Target, a ribonuclease HI family protein from Archaea: MLKISTDGASRGNPGAAACSYIIKDENGTLIESYVEFLGETTNNVAEYTAIIRALTKAHLYSDPYLTIYSDSQLAIRQITGLYKIHKPHLQNLYTEVKKLSAQYQHVSWEHVPRTNPDIALCDRLCNEELDRHRI

Starting minibinder: NKRLIKIKKLYKKAKKIYEKAEKLLKEIGEFLNEVAKDKKPSPEGVRKYKKRIIGLEEELEVVFTELEYELEQFVKENQ

Modelled complex:
């Protein structure tokens, strides 16, 4: 099982944004970290994009079981079906998440607080990437 | 009642977002008054209004999605 923490950050909403994920094995050993500048977008788009990038990359490790952690309650609850999705652009992202998730035998979805150490690392990576592009 | 407390917090959050929207509309109204006096609008200023509108829509979508869910759960629990 892979344990994947994701984060999307923006400076302004909308504003300059980045997404990040980290992939750990079940023992907590770091396998990969990733960050990407997204240009101008909203925080919710950045959060979904982090999940999409993580789902895409995790396929390369050939593990059929994932747990994905995010501090976005909206994204997690929309993906798990608790919240309705009213905005077409979020519906498109949700559809991509479901398509990518179908490649695995099981994906667990967990909302965690911003103080989670792995989320905090993703946030730091996002902010470093934003500093590189906004200066 | 934990459900009612959460609903009240979301309601207050939504009210704060509406206050931001009222402030934005006031600023746009002042901008329109200046254009009516033959001042040329700043493209940078107009872009900032657009960003603030998109941001407010995003904030409201989050709060109303959460509030919708909590209200639905409240009704189910009290039937």
């Amino acid at each position: 099982m892979l344990k994947i923490s994701t984060d999307g950050a923006s400076r302004g909403n909308p504003g300059a944004a980045a997404c990040s994920y980290i992939i750990k094995d079940e023992n907590g050993t770091l396998i990969e970290s990733y960050v990407e500048f997204l240009g101008e977008t909203t925080n919710n788009v950045a959060e979904y994009t982090a999940i999409i990038r993580a789902l895409t990359k995790a396929h390369l490790y050939s593990d059929p079981y994932l747990t994905i952690y995010s501090d976005s309650q909206l994204a997690i609850r929309q993906i798990t079906g608790l919240y309705k999705i009213h905005k077409p652009h979020l519906q498109n992202l949700y559809t991509e998440v479901k398509k990518l998730s179908a490649q695995y035998q099981h994906v667990s979805w967990e909302h965690v607080p911003r103080t989670n150490p792995d989320i905090a690392l993703c946030d730091r990576l996002c902010n470093e990437e934003l500093d590189r592009h906004r200066i | 009642n934990k459900r009612l407390i959460k609903i009240k917090k979301l309601y207050k959050k939504a009210k704060k977002i509406y206050e931001k929207a009222e402030k934005l509309l006031k600023e746009i109204g002042e901008f329109l008054n200046e254009v009516a006096k033959d001042k040329k609008p700043s493209p940078e200023g107009v872009r900032k209004y657009k960003k603030r509108i998109i941001g407010l829509e995003e904030e409201l979508e989050v709060v109303f999605t959460e509030l919708e869910y909590e209200l639905e759960q409240f009704v189910k629990e009290n039937q």

All structures were predicted, and every effect on binding was judged from those models rather than measured.

## Step 1

Against the starting design, which was the first template, the Lys51→Arg + Glu58→Gln + Glu70→Val variant lost heavily on predicted affinity. No reliable bound arrangement emerged. In the template, all three positions lay on the binder's second helix. Lys51 rested on target Pro14 and formed a salt bridge with Glu40, Glu58 lay against target Thr42 and hydrogen-bonded to Asn44, and Glu70 made no lasting contact. Removing the charge at 58 may have disturbed that polar site, but the three effects could not be separated.

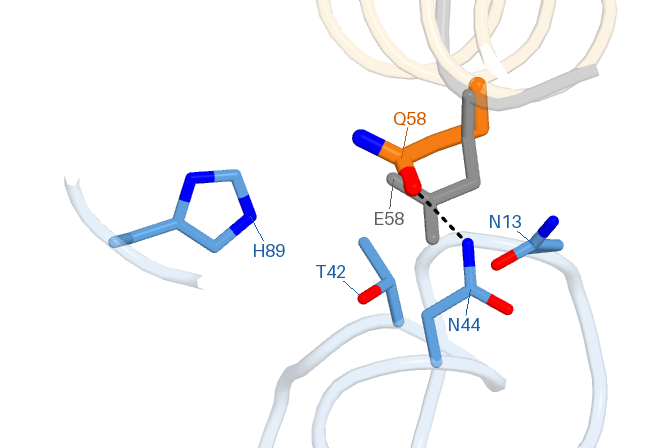
Binder Glu58→Gln near target Asn13, Thr42 and Asn44, with the old side chain in gray, the new one in orange and target residues in blue. Dashes in these pictures mark polar contacts in a single prediction; the discussion ignores those that don't recur across predictions.

## Step 2

With Lys12→Met + Pro41→Leu + Thr65→Asn, predicted binding went down sharply, and the binder could not be placed with confidence. Only Thr65 had been in steady contact, against target Leu74 and Tyr83. Asparagine lacks threonine's methyl group and may have suited that nonpolar patch poorly. The replacements in the binder's first helix (12) and loop (41) could also have affected its fold.

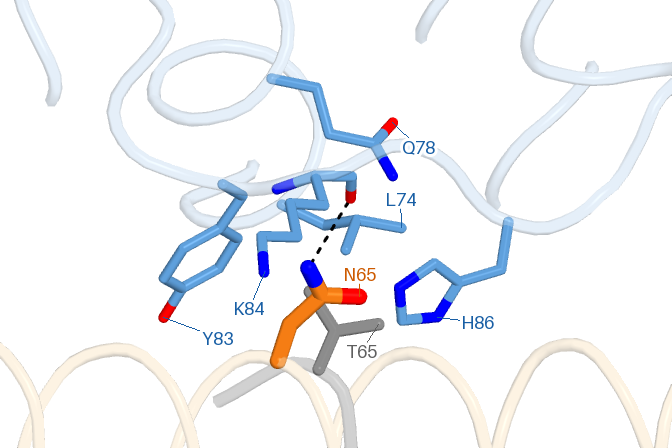
Binder Thr65→Asn near target Leu74, Tyr83 and His86.

## Step 3

With Lys8→Phe + Lys51→Arg in place, the target was predicted to be engaged about as well as by the template. Position 8, on the first helix, stayed off the interface. Arg51 kept the positive charge and reproduced lysine's contact with target Pro14 and salt bridge to Glu40. Arginine thus seemed an unlikely cause of the loss in step 1. The template was unchanged.

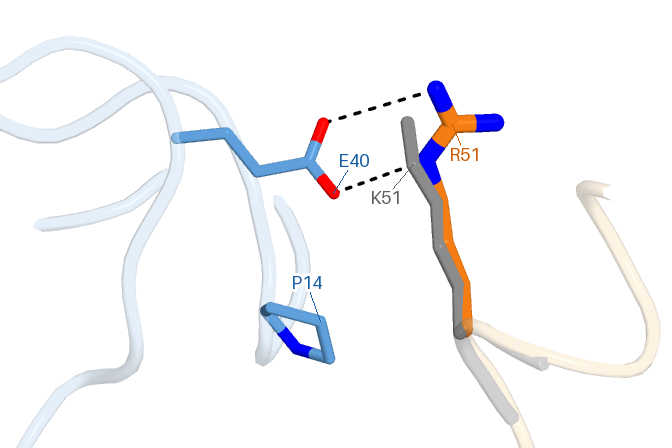
Binder Lys51→Arg beside target Pro14 and Glu40.

## Step 4

Lys51→Arg + Glu58→Asp + Glu61→Asp gave what was likely a better binder than the template, according to the models. Asp58 kept the contact with target Thr42 and the hydrogen bond to Asn44, and added a hydrogen bond to Asn13. Asp61 lay against target Lys87, as glutamate had, and Arg51 kept lysine's partners. The shorter acid at 58 plausibly fitted better between the asparagines, although it was not tested alone. All three replacements entered the template.

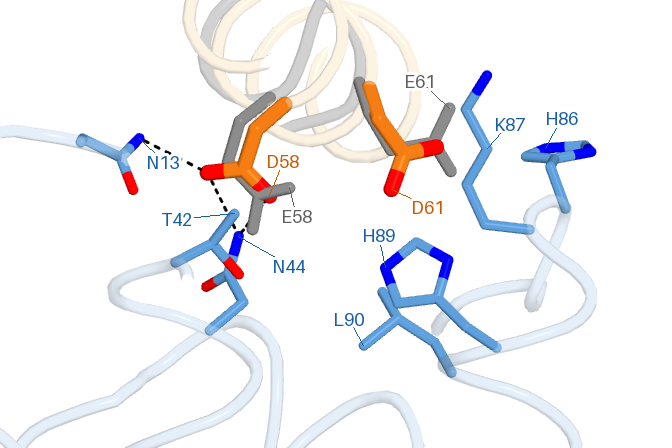
Binder Glu58→Asp + Glu61→Asp with target Asn13, Thr42, Asn44 and Lys87.

## Step 5

When the binder carried Glu66→Arg + Glu68→Leu, its predicted affinity fell. Arg66 still lay against target Tyr83 but lost glutamate's hydrogen bond to Gln73. Glu68 had lain along target Lys84, forming a salt bridge to it and a hydrogen bond to His86. Leucine can make neither bond and only grazed those residues. Either loss could have accounted for the result.

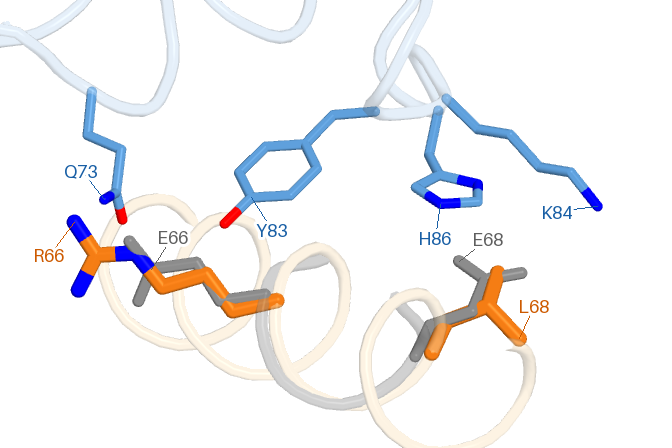
Binder Glu66→Arg + Glu68→Leu with target Gln73, Tyr83, Lys84 and His86.

## Step 6

Next came Lys37→Glu + Val62→Thr, which helped predicted binding. On the second helix, Val62 had only brushed target Asn44 and Leu74. Threonine has nearly the same shape but exchanges a methyl for a hydroxyl, and it hydrogen-bonded to Asn44 while settling against Leu74. That match to a partly polar, partly nonpolar site was the likelier source of the gain, since position 37 on the first helix stayed off the target. Both replacements were carried forward.

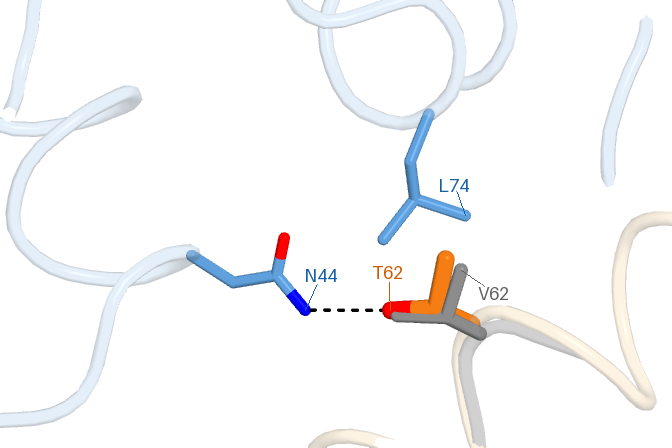
Binder Val62→Thr beside target Asn44 and Leu74.

## Step 7

Against the template, the Ile5→Lys + Lys40→Glu variant roughly tied on predicted affinity. Neither binder position, 5 in the first helix or 40 in the loop, touched the target consistently before or after. Both apparently tolerated a change of charge, and the template stayed as it was.

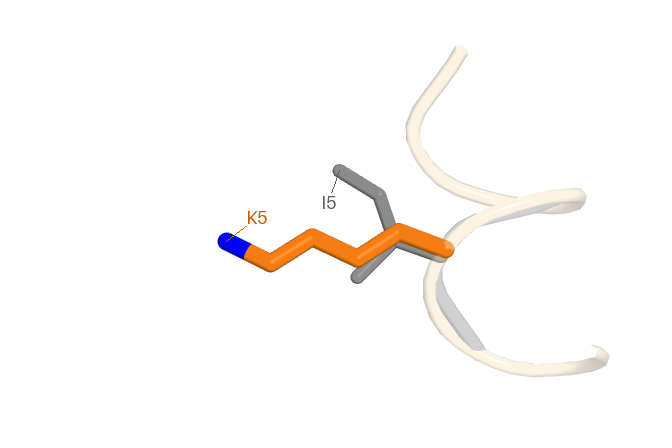
Binder Ile5→Lys, with no target residue close enough to be drawn.

## Step 8

With Ser42→Asn + Val46→Ala, predicted binding went up. Binder position 42 lay in the loop and 46 early in the second helix, and neither had a lasting contact with the target in either design. The contacts therefore did not explain the gain. Alanine favors helices more than valine does, so an indirect effect on the binder's shape was possible. This variant became the template.

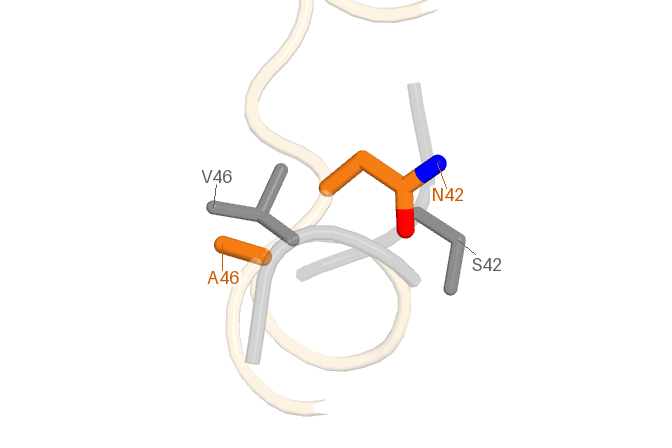
Binder Ser42→Asn + Val46→Ala, with the old binder laid onto the new pose and no target residue close enough to be drawn.

## Step 9

With Glu68→Met + Tyr69→Met in place, the target was predicted to be engaged far worse than by the template. Met68 gave up the bonds to target Lys84 and His86 and lay against Tyr83. Tyr69 had covered target Leu82 and Tyr83, whereas Met69 met Gln73.

The effects spread along the helix. Binder Ile54, Asp61 and Glu66 lost their contacts with target Pro14, Lys87 and Tyr83, respectively, while binder Asp58 gained contacts with Asn13, Thr42 and the Asn43 backbone. This suggested that the helix had shifted once the acid and the aromatic ring were gone.

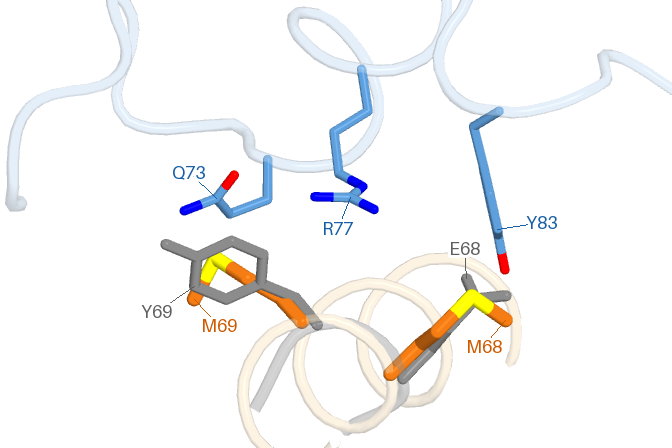
Binder Glu68→Met + Tyr69→Met near target Gln73, Arg77 and Tyr83, with the old binder laid onto the new pose.

## Step 10

Asp58→Asn + Phe64→Trp yielded a much poorer predicted binder than the template. Asn58 kept the hydrogen bonds to target Asn13 and Asn44 and added one to Asn43, but it lacked aspartate's charge. Phe64 had rested on target His86, and the larger tryptophan found no stable contact. The lost charge, the lost ring contact or both may have outweighed the extra bond.

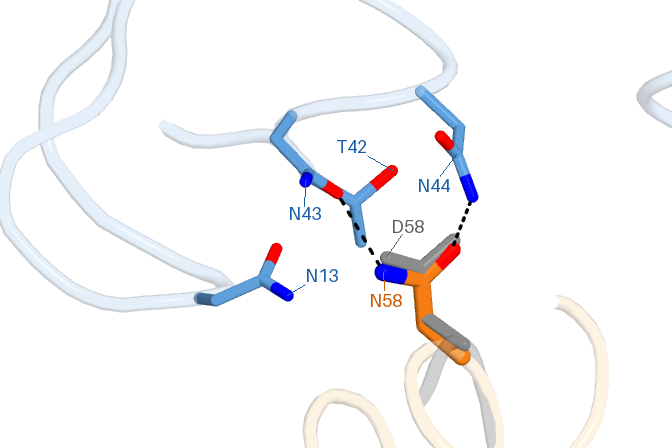
Binder Asp58→Asn among target Asn13, Thr42, Asn43 and Asn44.

## Step 11

When the binder carried Phe64→Thr + Glu66→Gln, its expected affinity dropped. The small Thr64 no longer reached target His86. Glu66 by now only lay against target Tyr83, and glutamine kept that contact while restoring a hydrogen bond to Gln73. The missing phenylalanine was the visible loss, though removing the charge at 66 could also have mattered.

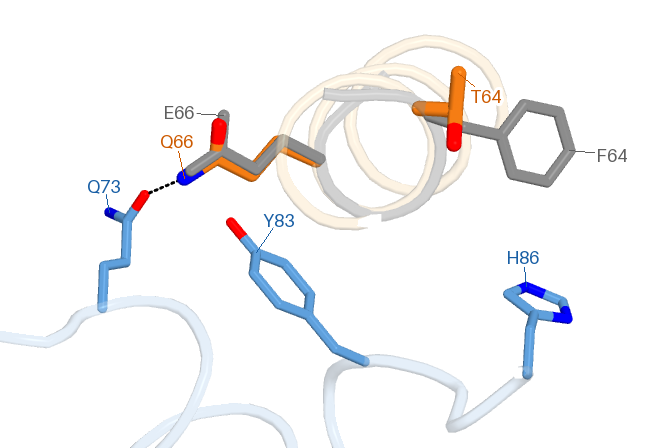
Binder Phe64→Thr + Glu66→Gln with target Gln73, Tyr83 and His86.

## Step 12

The next pair, Ile54→Val + Thr65→Leu, hurt predicted binding badly. Valine, a carbon shorter than isoleucine, only skimmed target Pro14, on which Ile54 had rested. Leu65 kept threonine's contacts with target Leu74 and Tyr83 and extended to Lys84 and His86. Touching more of the target did not bring a better result, perhaps because leucine crowded the site while the contact at 54 loosened.

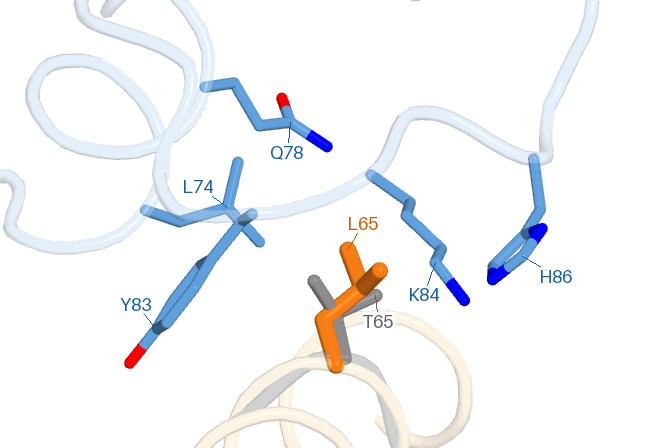
Binder Thr65→Leu among target Leu74, Tyr83, Lys84 and His86.

## Step 13

Against the template, the Asp61→His + Thr65→Ile variant lost on predicted affinity by a wide margin. His61 still lay against target Lys87 but offered it no negative charge. Ile65 kept target Leu74 and Tyr83 and also reached His86, while binder Asp58 no longer fitted as closely against target Asn44. As in step 12, extra bulk at 65 may have disturbed the seating of the helix, although the change at 61 was an equally plausible cause.

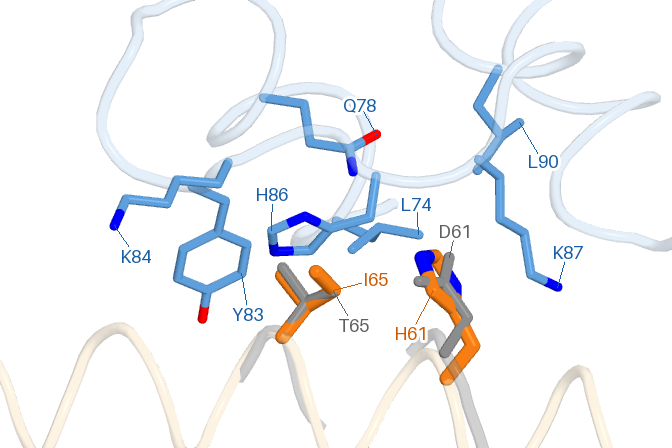
Binder Asp61→His + Thr65→Ile with target Leu74, Tyr83, His86 and Lys87.

## Step 14

With Gly55→Tyr + Asp58→Ser + Glu72→Ile, predicted binding went down steeply. Gly55 had only lightly touched target Asn13 and Pro14. Tyrosine spread over these and over Gly15, Thr41 and Thr42, hydrogen-bonding to the backbone of Gly15 and Thr41. However, binder Ile54 came off Pro14, Ser58 kept the bond to target Asn44 but lost the one to Asn13, and Ile72 gave up the salt bridge to target Lys84. The new ring may have displaced its neighbors, and its contacts apparently could not make up for the combined losses.

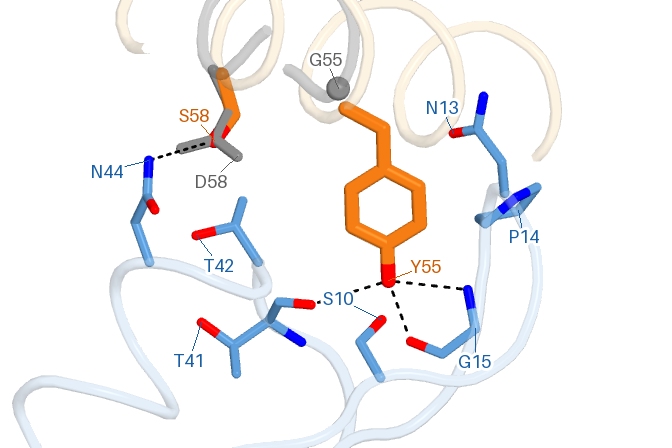
Binder Gly55→Tyr + Asp58→Ser with target Asn13, Pro14, Gly15, Thr41, Thr42 and Asn44.

## Step 15

With Glu68→Tyr + Tyr69→His in place, the modelled target was engaged much less well than by the template. His69 preserved the contacts with target Leu82 and Tyr83. Tyr68 lay against target Lys84, but without the salt bridge or the hydrogen bond to His86, and binder Glu72 lost its own bridge to Lys84. Binder Asp58 gained contacts with target Asn13 and Thr42, as did binder Thr65 with His86. Leaving Lys84 without an acidic partner probably cost more than these returned, though the smaller ring at 69 may have contributed.

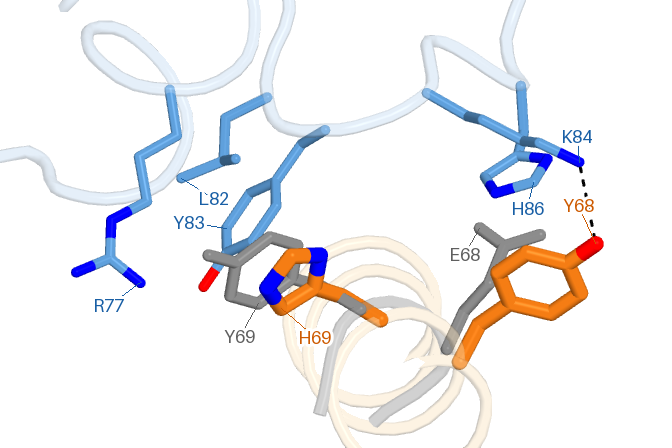
Binder Glu68→Tyr + Tyr69→His with target Leu82, Tyr83, Lys84 and His86.

## Step 16

Arg51→Gln + Phe64→Lys made for a poorer predicted binder than the template. Arg51 by this stage lay against target Pro14 and Glu40 without a steady salt bridge. Glutamine kept Pro14 and hydrogen-bonded to Glu40, and Lys64 still touched target His86. With the partners preserved, the loss may have come from removing the positive charge near Glu40 or from exchanging a flat ring for a flexible, charged chain.

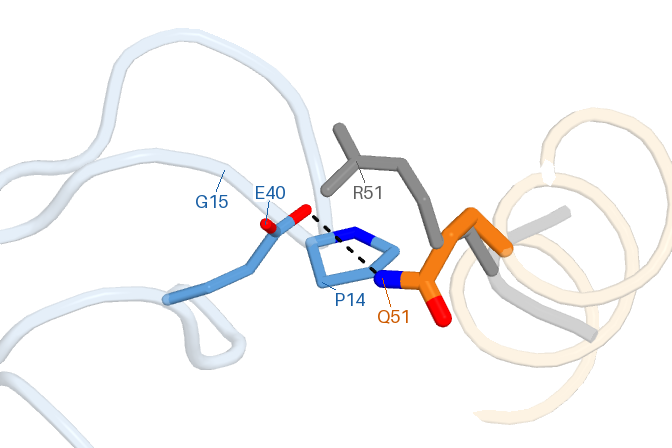
Binder Arg51→Gln near target Pro14, Gly15 and Glu40.

## Step 17

When the binder carried Glu57→Lys + Glu68→Arg, its predicted affinity fell a long way, and no dependable model of the complex was obtained. Glu57 had been just within reach of target Lys87, and Glu68 had bonded to target Lys84 and His86. Both replacements turned an acid into a base facing this lysine-bearing loop, so charge repulsion was a reasonable explanation.

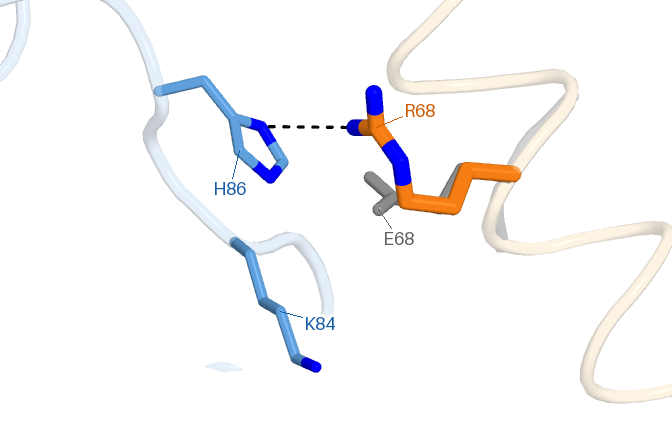
Binder Glu68→Arg near target Lys84 and His86.

## Step 18

Then came Arg51→Lys + Glu66→Asn, a pair that greatly weakened predicted binding. Lys51 kept target Pro14 and Glu40 and formed a salt bridge with the latter. Asn66 stayed against target Tyr83 and added a hydrogen bond to it. These contacts did not account for the decline. Lysine and arginine had looked interchangeable on the earlier template in step 3, which pointed tentatively to the shorter, uncharged side chain at 66.

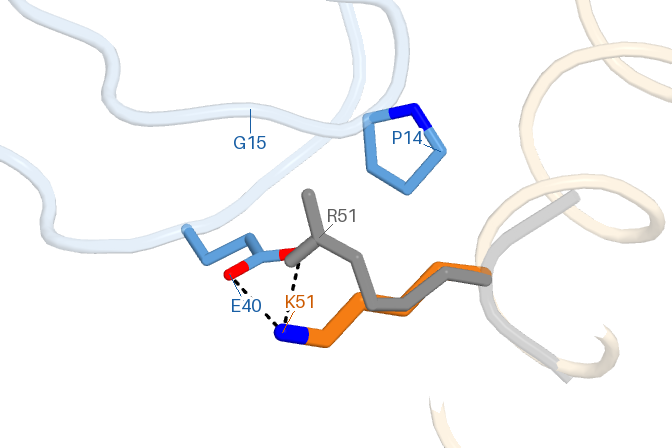
Binder Arg51→Lys near target Pro14, Gly15 and Glu40.

## Step 19

Against the template, the Arg51→Leu + Glu66→Ala + Glu68→Ala variant fell far behind on predicted affinity. Leu51 kept target Pro14 but lost Glu40, and Ala66 still touched target Tyr83. Ala68 made no lasting contact, and binder Glu72 again lost its bridge to target Lys84. Binder Glu70 formed a salt bridge with target Arg77, and binder Asp58 moved against target Asn13. These apparently did not compensate for the charged partners lost at both ends of the interface.

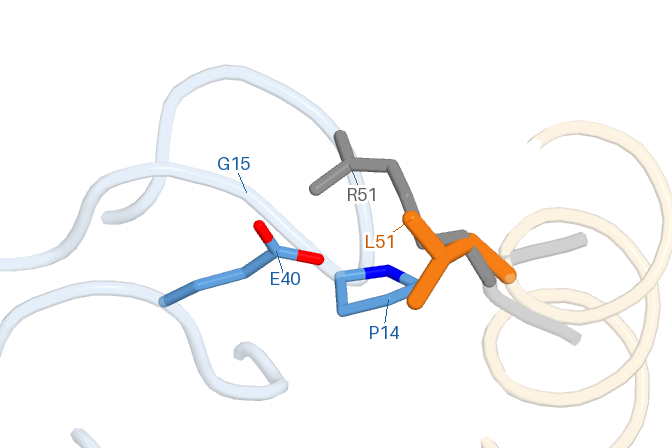
Binder Arg51→Leu near target Pro14, Gly15 and Glu40.

## The resulting design

The best design overall was the template from step 8, carrying Lys37→Glu + Ser42→Asn + Val46→Ala + Lys51→Arg + Glu58→Asp + Glu61→Asp + Val62→Thr. It was predicted to bind far better than the starting design, and its interface was modelled with confidence.

Final sequence: NKRLIKIKKLYKKAKKIYEKAEKLLKEIGEFLNEVAEDKKPNPEGARKYKRRIIGLEDELDTVFTELEYELEQFVKENQ

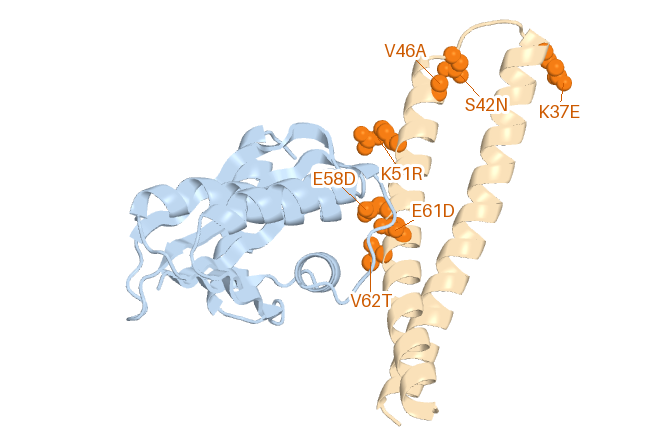
The whole final complex, with the target in pale blue, the binder in pale orange and the side chains that differ from the start as orange spheres.

## What the predictions favored

The binder's second helix carried the interface, from position 51 to 72. Because replacements were always made in groups, the preferences at single positions remained inferences.

At one end, the predictions favored a long, basic side chain at 51 beside target Pro14 and Glu40, isoleucine at 54 on Pro14, and glycine retained at 55. In the middle, they favored short, polar side chains: Asp58 bonding to target Asn13 and Asn44, Thr62 bonding to Asn44, and Asp61 beside target Lys87. Further along, they favored Phe64 on target His86, a compact Thr65 against target Leu74 and Tyr83, Glu66 against Tyr83, and Tyr69 over target Leu82 and Tyr83. Glu68 and Glu72 paired with target Lys84, and Glu68 also bonded to His86.

The changes to avoid were neutralizing the acids at 58, 66 and 68, placing positive charges opposite target Lys84 and Lys87, enlarging 55 or 65, and replacing the rings at 64 and 69. Every variant with such a change was predicted to bind less well, even when it gained hydrogen bonds or touched more of the target.